Nanobody variants against the growth inhibitor PemK

The target was the bacterial growth inhibitor PemK.

Target sequence: MSKGRIVLVPFPFTDLSGQKVRPALILHVSRGEDCIVAFITSGVPKKKYPFDVRIKASSRNGLKLDSVIKIDKIATLQKKIVIGELGTLESVAMQAVDRAIRKLLQL

Starting nanobody, numbered sequentially like the target: QLQLVESGGGLVQAGGSMRLSCAASRNTYTYYVGWHRQAPGKQRELVAKILLRRIEYADSVKGRFTISRDNTKNTVYLQMNSLKVEDTAVYYCAALHYETGDEYWGQGTQVTVSS

Backbone model:
Amino acid sequence: MSKGRIVLVPFPFTDLSGQKVRPALILHVSRGEDCIVAFITSGVPKKKYPFDVRIKASSRNGLKLDSVIKIDKIATLQKKIVIGELGTLESVAMQAVDRAIRKLLQL
Amino acid sequence: QLQLVESGGGLVQAGGSMRLSCAASRNTYTYYVGWHRQAPGKQRELVAKILLRRIEYADSVKGRFTISRDNTKNTVYLQMNSLKVEDTAVYYCAALHYETGDEYWGQGTQVTVSS
Repeated sequence: MSKGRIVLVPFPFTDLSGQKVRPALILHVSRGEDCIVAFITSGVPKKKYPFDVRIKASSRNGLKLDSVIKIDKIATLQKKIVIGELGTLESVAMQAVDRAIRKLLQL
Repeated sequence: QLQLVESGGGLVQAGGSMRLSCAASRNTYTYYVGWHRQAPGKQRELVAKILLRRIEYADSVKGRFTISRDNTKNTVYLQMNSLKVEDTAVYYCAALHYETGDEYWGQGTQVTVSS
């Protein structure tokens, strides 16, 4: 587990009848039991939203559908809830993520 | 297309053990792969499923059945211990993609537990 990895995590607060899992990008791995992620959604909307980073599905990143990294949907999660790793985000996309994070945090 | 082939079923005495295998025609890494069973006159029910490190069991089999995965063989196993007559059913392997919802089923294998 390291920054730039794409992982599957449970959606912690519910769905109606079963468990739901979502891909997420690792942004930071703490020394302790936590990591920081940005959630990923499948499908690329026609409208361009601020802090969305569009990514194409690839064998390297492990996504099956073209997707969007939601930079404004950041969470701290326990490492132990990570279900597994799908792949690694491509360097160009990771640079776009870094720029979006700086913009989000006004740095 | 994804094809699933079950094997390992048969006749077993109560208290005995049996291992089912589900061989997939290709990688199922991003699928929930699991076992469902249908006893005569009953609805099909989930027995166990696995997605990466996440494992779930039906309450009726917890502590007796173990699901596991061998990614090098694209195969999922169900180890069934302490078998009871009520475990008698056709056991089906199924795969459900976590993202797309694509769903595939095997043809089933009969498990018969005699007293």

All structures and effects on binding were computed, not measured.

1. The Y29V/L52I variant of the binder was predicted to lose much of its affinity. In the starting nanobody, Y29 in CDR1 hydrogen-bonded to the backbone of target E85, while L52 in CDR2 rested against target strand residues L8, I83 and G84. The variant could not be placed reliably on PemK. Valine cannot make a side-chain hydrogen bond and isoleucine branches closer to the backbone than leucine, so either substitution could have contributed.

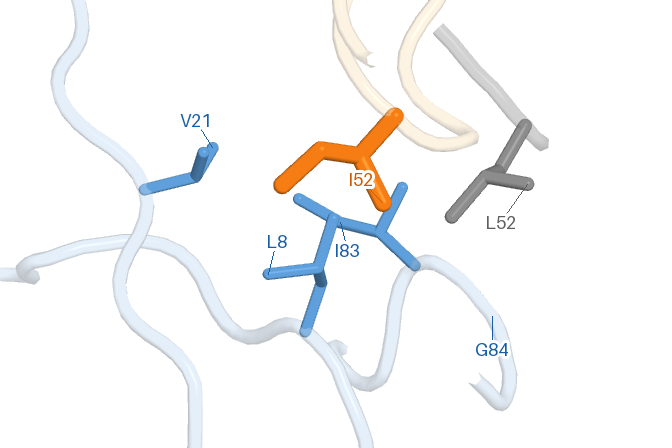
L52I overlaid on the parent's pose near target L8, V21, I83 and G84, with the old side chain gray, the new one orange and target residues blue. Here and below, any dashes link polar atoms that lie close in one sampled model; the discussion ignores those that don't recur across predictions.

2. For the Y29F variant, the computed verdict was a severely impaired binder. Phenylalanine kept the aromatic ring but lacked the hydroxyl that had bonded to the backbone of target E85, and no dependable binding mode emerged. Such a large effect from one missing group suggested that this hydrogen bond helped anchor CDR1.

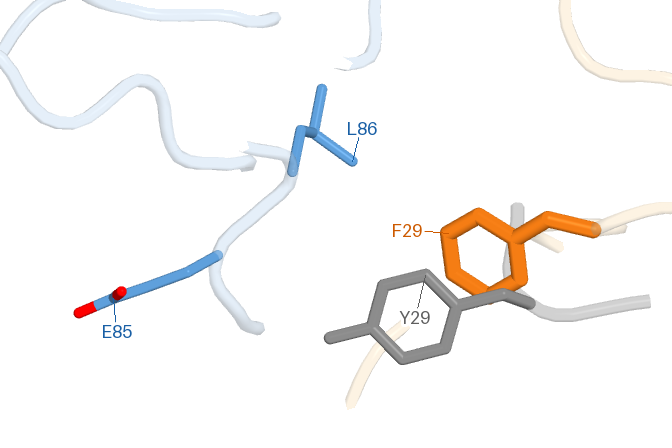
Y29F superimposed on the parent's pose, beside target E85 and L86.

3. Y29V alone was a large loss for predicted binding. The short aliphatic side chain offered neither a ring nor a polar group for the backbone of target E85, and the complex was again uncertain. This substitution was therefore sufficient for a loss like that of variant 1, leaving the effect of L52I unknown.

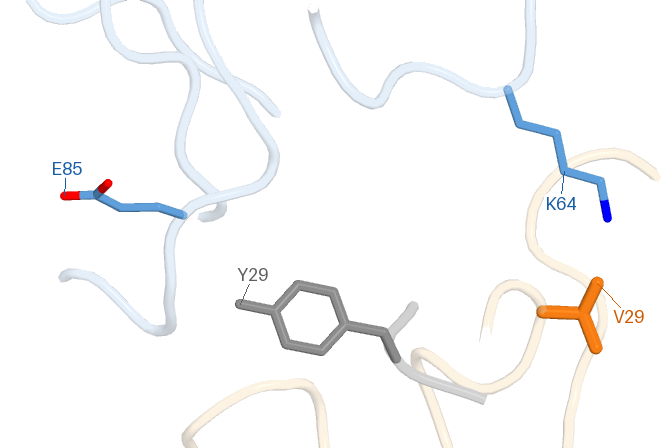
Y29V overlaid on the parent's pose, with target K64 and E85.

4. My read on R54L/H97Y from the prediction was a probable loss in affinity. In CDR2, L54 still touched target I83 but gave up arginine's hydrogen bond to target Q19. In CDR3, Y97 lay against target K64 as histidine had. Binder E99 gained a hydrogen bond to target S42, while binder T100 lost contact with target K64. The missing Q19 bond was a plausible cost, although the substitutions were not tested separately.

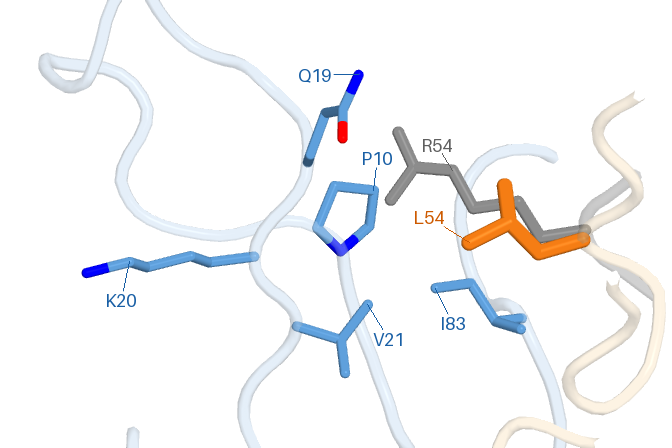
R54L among target P10, Q19, K20, V21 and I83.

5. The Y32H/R53F variant lost a great deal of modelled affinity. In the parent sequence, Y32 in CDR1 only grazed target Q19 and V21. R53 in CDR2 was more engaged, hydrogen-bonding to the backbone of target V82 and meeting target I83 through both packing and a bond between backbones. That made R53F the likelier cause, but the variant gave no trustworthy structure to check.

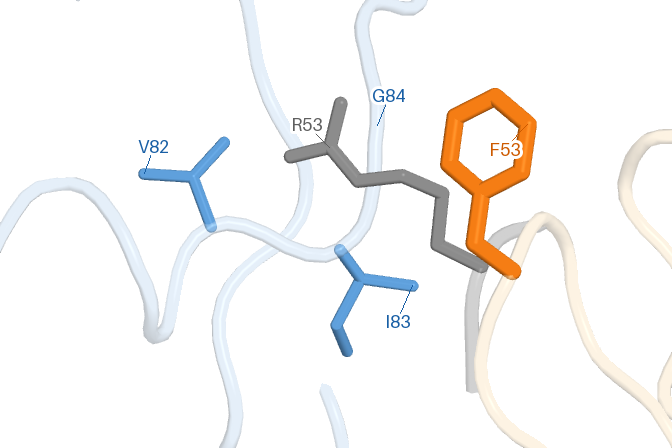
R53F beside target V82, I83 and G84.

6. The predicted verdict on R53Y was a greatly impaired binder. Y53 retained the main-chain hydrogen bond with target I83 and lay against target I83 and G84, and binder Y98 picked up a contact with target L86. The bond to the backbone of target V82 disappeared, however. Extra packing apparently could not replace arginine's long reach to that backbone.

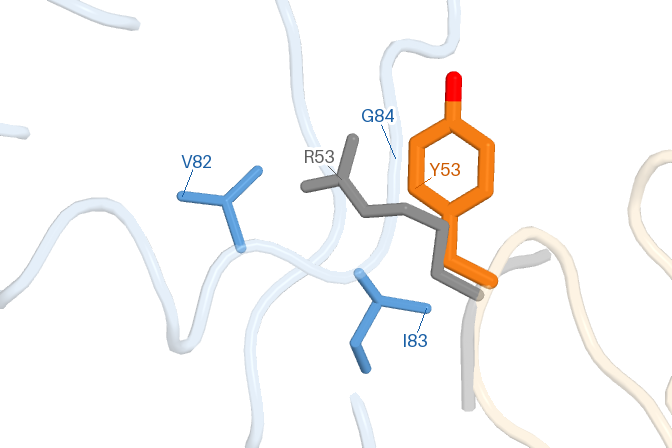
R53Y with target V82, I83 and G84.

7. Y31F was a gain for predicted binding. Removing the hydroxyl from this CDR1 residue ended its hydrogen bond to target K64 and left F31 without a persistent target contact, while binder E99 gained packing against target L63. Releasing the lysine may have let CDR3 settle better against that target loop, though the contacts did not establish this. Y31F entered the parent sequence.

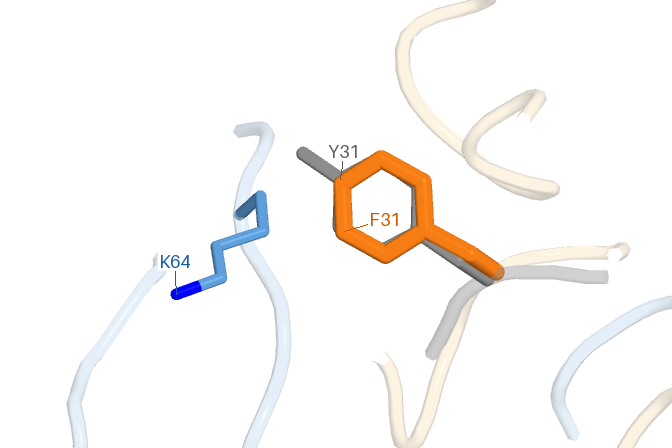
Y31F near target K64.

8. I read the prediction for R53W as a probable large loss in affinity. Arginine had supplied a hydrogen bond to the backbone of target V82, and with tryptophan the nanobody found no convincing placement. Indole carries a donor of its own, but the rigid, bulky ring presumably could not present it where the flexible arginine did.

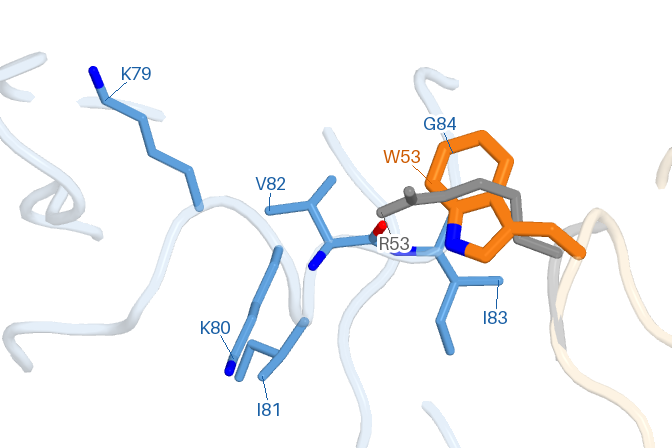
R53W superimposed on the parent's pose, alongside target K79 through G84.

9. The Y29H/T100W variant was expected to lose affinity sharply. It replaced both the tyrosine bonded to the backbone of target E85 and the small CDR3 threonine resting on target L65. The resulting complex was too uncertain to interpret. Histidine may have been too short to make the bond, or tryptophan too large for its site, and the pair left this unresolved.

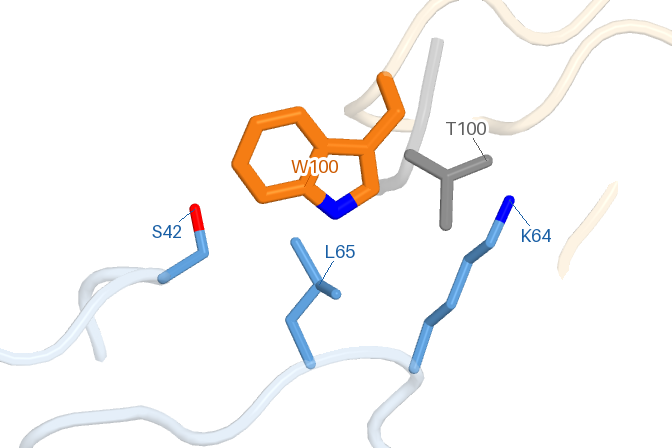
T100W near target S42, K64 and L65.

10. For L52M, the computed verdict was an improved binder. Methionine touched the same target residues as leucine, namely L8, I83 and G84, so new partners did not explain the gain. Its unbranched, flexible side chain may simply have fitted this hydrophobic strand surface more closely. L52M joined Y31F in the parent sequence.

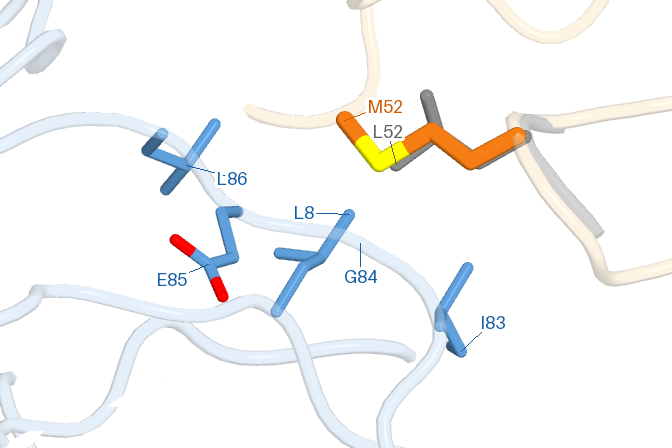
L52M with target L8, I83, G84, E85 and L86.

11. T100R was a major loss for modelled binding. R100 kept the contact with target L65 and added target K64, which also formed a salt bridge with binder D102. Binder Y29 gained packing on target E85, and binder E99 bonded to target S42. However, E99 lost its packing against target L63 and K64 and its bond to the K64 backbone. Disturbing this neighbour may have cost more than all the additions returned.

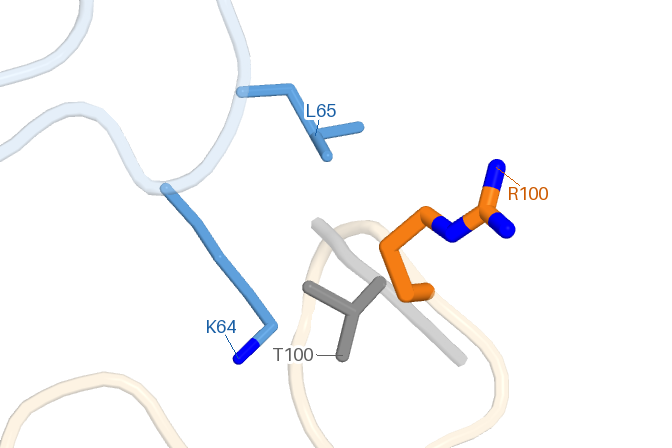
T100R beside target K64 and L65.

12. My read on the L51M prediction was that affinity probably fell steeply. L51 in CDR2 had nestled against target L8 and V21, whereas methionine made only glancing contact with target L8 and I83. Leucine's branched shape seemed to matter here, and the exchange that had helped at position 52 did not transfer to the adjacent residue.

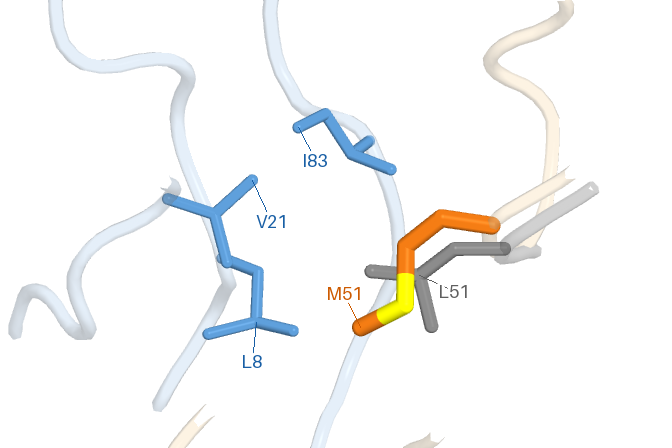
L51M among target L8, V21 and I83.

13. The L51F variant lost much of its predicted affinity. The ring maintained contact with target L8 and V21 and reached target I83, but the surrounding interface suffered. Binder M52 left target G84, binder R53 lost its main-chain bond with target I83, and binder Y98 left target L86. Binder R26 also approached the like-charged target K64. The larger side chain probably shifted the nanobody on its site.

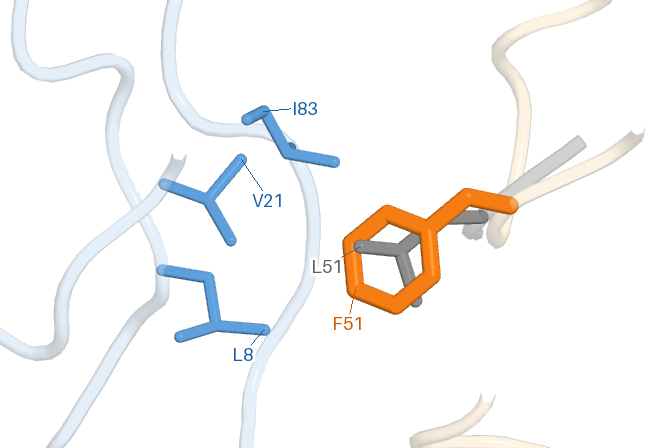
L51F with target L8, V21 and I83.

14. The modelled verdict on M52Y was a badly impaired binder. Methionine had covered target L8, I83 and G84, while tyrosine yielded no reliable arrangement of the two proteins. Since leucine and methionine were both accommodated, this surface seemed to suit an aliphatic chain better than a broad ring with a polar tip.

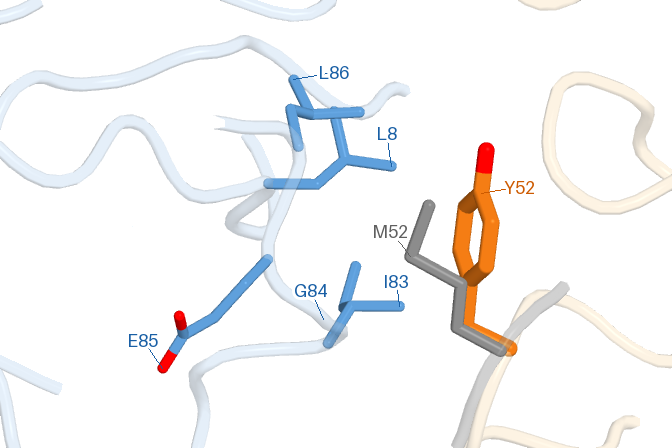
M52Y overlaid on the parent's pose, near target L8 and I83 through L86.

15. Y32S/E99Q was a gain for computed binding. S32 made no lasting target contact, but the tyrosine had only brushed target Q19 and V21. In CDR3, Q99 kept the bonds to the backbone of target K64 and L65 and added bonds to target S42 and S67, while its packing narrowed to L65. Binder Y98 gained contact with target P23 and a bond to the backbone of target G62, and binder T100 regained target K64. Unlike a carboxylate, an amide both donates and accepts hydrogen bonds, which may have suited this polar site, but neither substitution was isolated. Both entered the parent sequence.

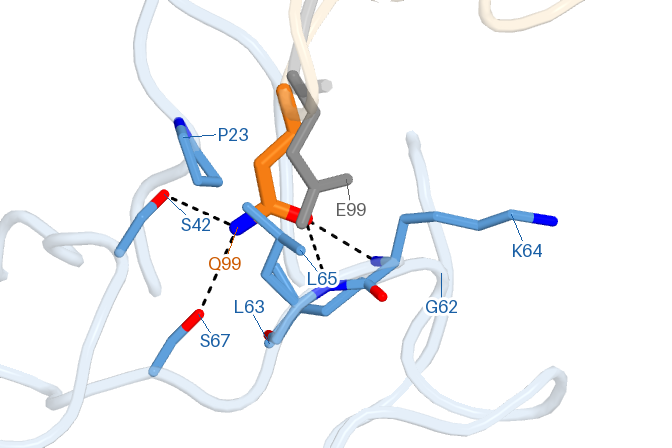
E99Q among target P23, S42, G62 through L65, and S67.

16. I took the prediction for Y98R to mean a probable heavy loss in affinity. Tyrosine had lain against target L8, P23 and L86 while bonding to the backbone of target G62. Arginine surrendered these contacts and merely skimmed target Q19, K20 and V21, although binder T30 now reached target L86. A charged group was presumably a poor match for the largely nonpolar site.

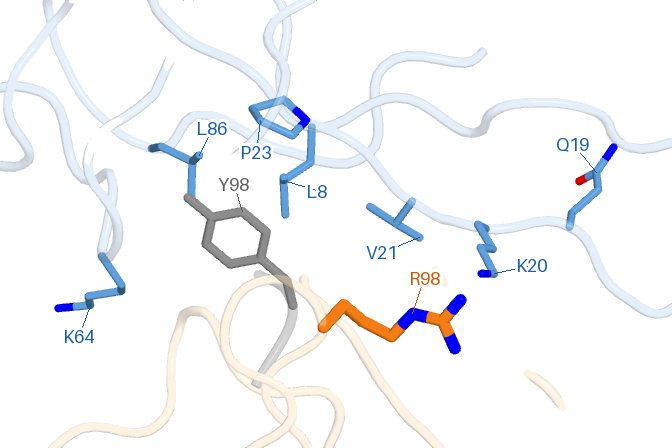
Y98R with target L8, Q19, K20, V21, P23 and L86.

17. The L96K variant was predicted to keep about the same affinity. L96 in CDR3 had no consistent target partner, whereas lysine bonded to the backbone of target S17 and lay against target Q19. The cost of ordering and partly desolvating a flexible, charged chain may have cancelled the benefit. The parent sequence retained leucine.

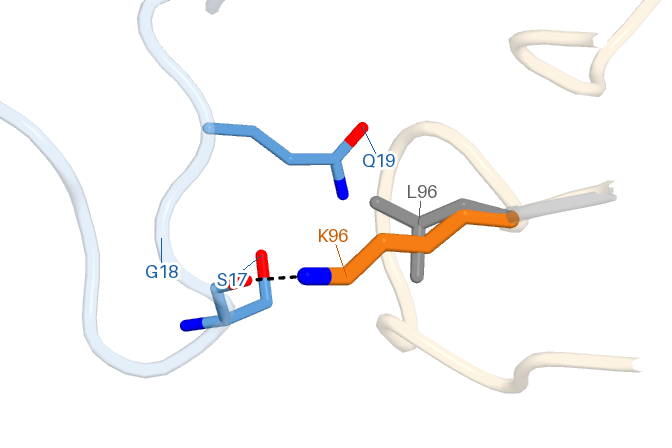
L96K beside target S17, G18 and Q19.

18. For Y98M, the predicted verdict was an impaired binder. Methionine preserved contact with target L8 and L86 but lost target P23 and the bond to the backbone of target G62. The penalty was smaller than with arginine, consistent with a hydrophobic chain doing part of tyrosine's job while the full set of contacts required the ring and hydroxyl.

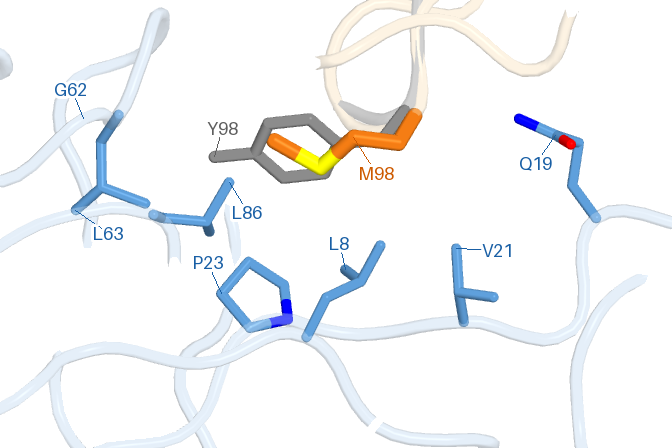
Y98M near target L8, P23, G62 and L86.

19. My read on the L51Y/T100W prediction was a probable large drop in affinity. In the parent sequence, L51 met target L8 and V21, and T100 met target K64 and L65. With large aromatic residues at both positions, no credible complex was obtained. Crowding would fit the earlier L51F and T100R results, but the loss could not be assigned to either substitution.

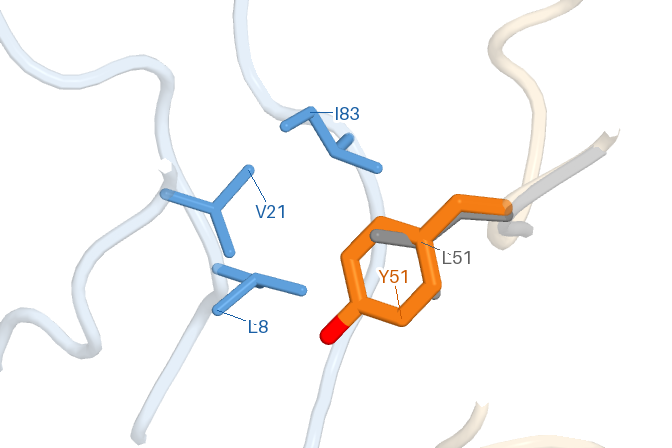
L51Y superimposed on the parent's pose, with target L8, V21 and I83.

The best design overall was variant 15, which carried Y31F/Y32S/L52M/E99Q. It had a confidently modelled interface and was predicted to bind far better than the starting nanobody.

Final sequence: QLQLVESGGGLVQAGGSMRLSCAASRNTYTFSVGWHRQAPGKQRELVAKILMRRIEYADSVKGRFTISRDNTKNTVYLQMNSLKVEDTAVYYCAALHYQTGDEYWGQGTQVTVSS

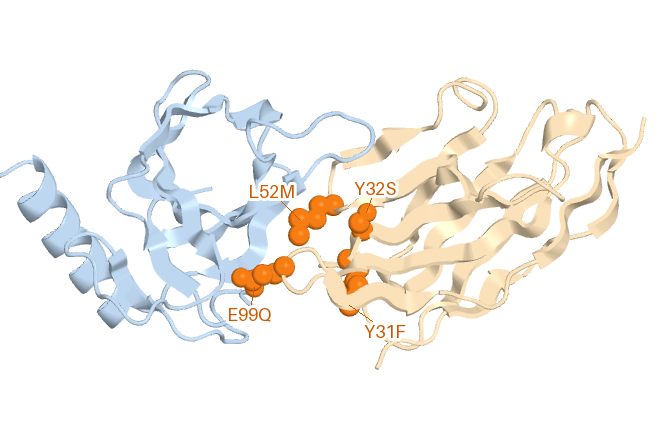
The whole final complex, with PemK pale blue, the nanobody pale orange and the Y31F/Y32S/L52M/E99Q side chains as orange spheres.

Overall, the predictions favored a binder that covered the hydrophobic strand surface formed by target L8, V21, P23, I83 and L86 with closely fitting side chains. On the binder, that meant leucine at 51, methionine at 52 and tyrosine at 98. Hydrophobicity alone was not enough, since methionine helped at 52 but hurt at both 51 and 98.

Around this patch, they favored hydrogen bonds to the target's backbone: binder Y29 to E85, binder R53 to V82 and I83, binder Y98 to G62, and binder Q99 to K64 and L65. Q99 also reached target S42 and S67, although its predicted benefit was seen only together with serine at binder position 32. Binder R54, H97 and T100 completed the interface, the first beside target P10, Q19 and I83 and the other two on the target loop bearing K64. At binder position 31, phenylalanine was preferred despite the loss of a hydrogen bond.

The predictions argued against removing the hydroxyl of binder Y29, placing aromatic rings at binder positions 51 to 53, and putting arginine at 98 or 100. They favored keeping the fitted hydrophobic core and its backbone hydrogen bonds over adding contacts at their expense.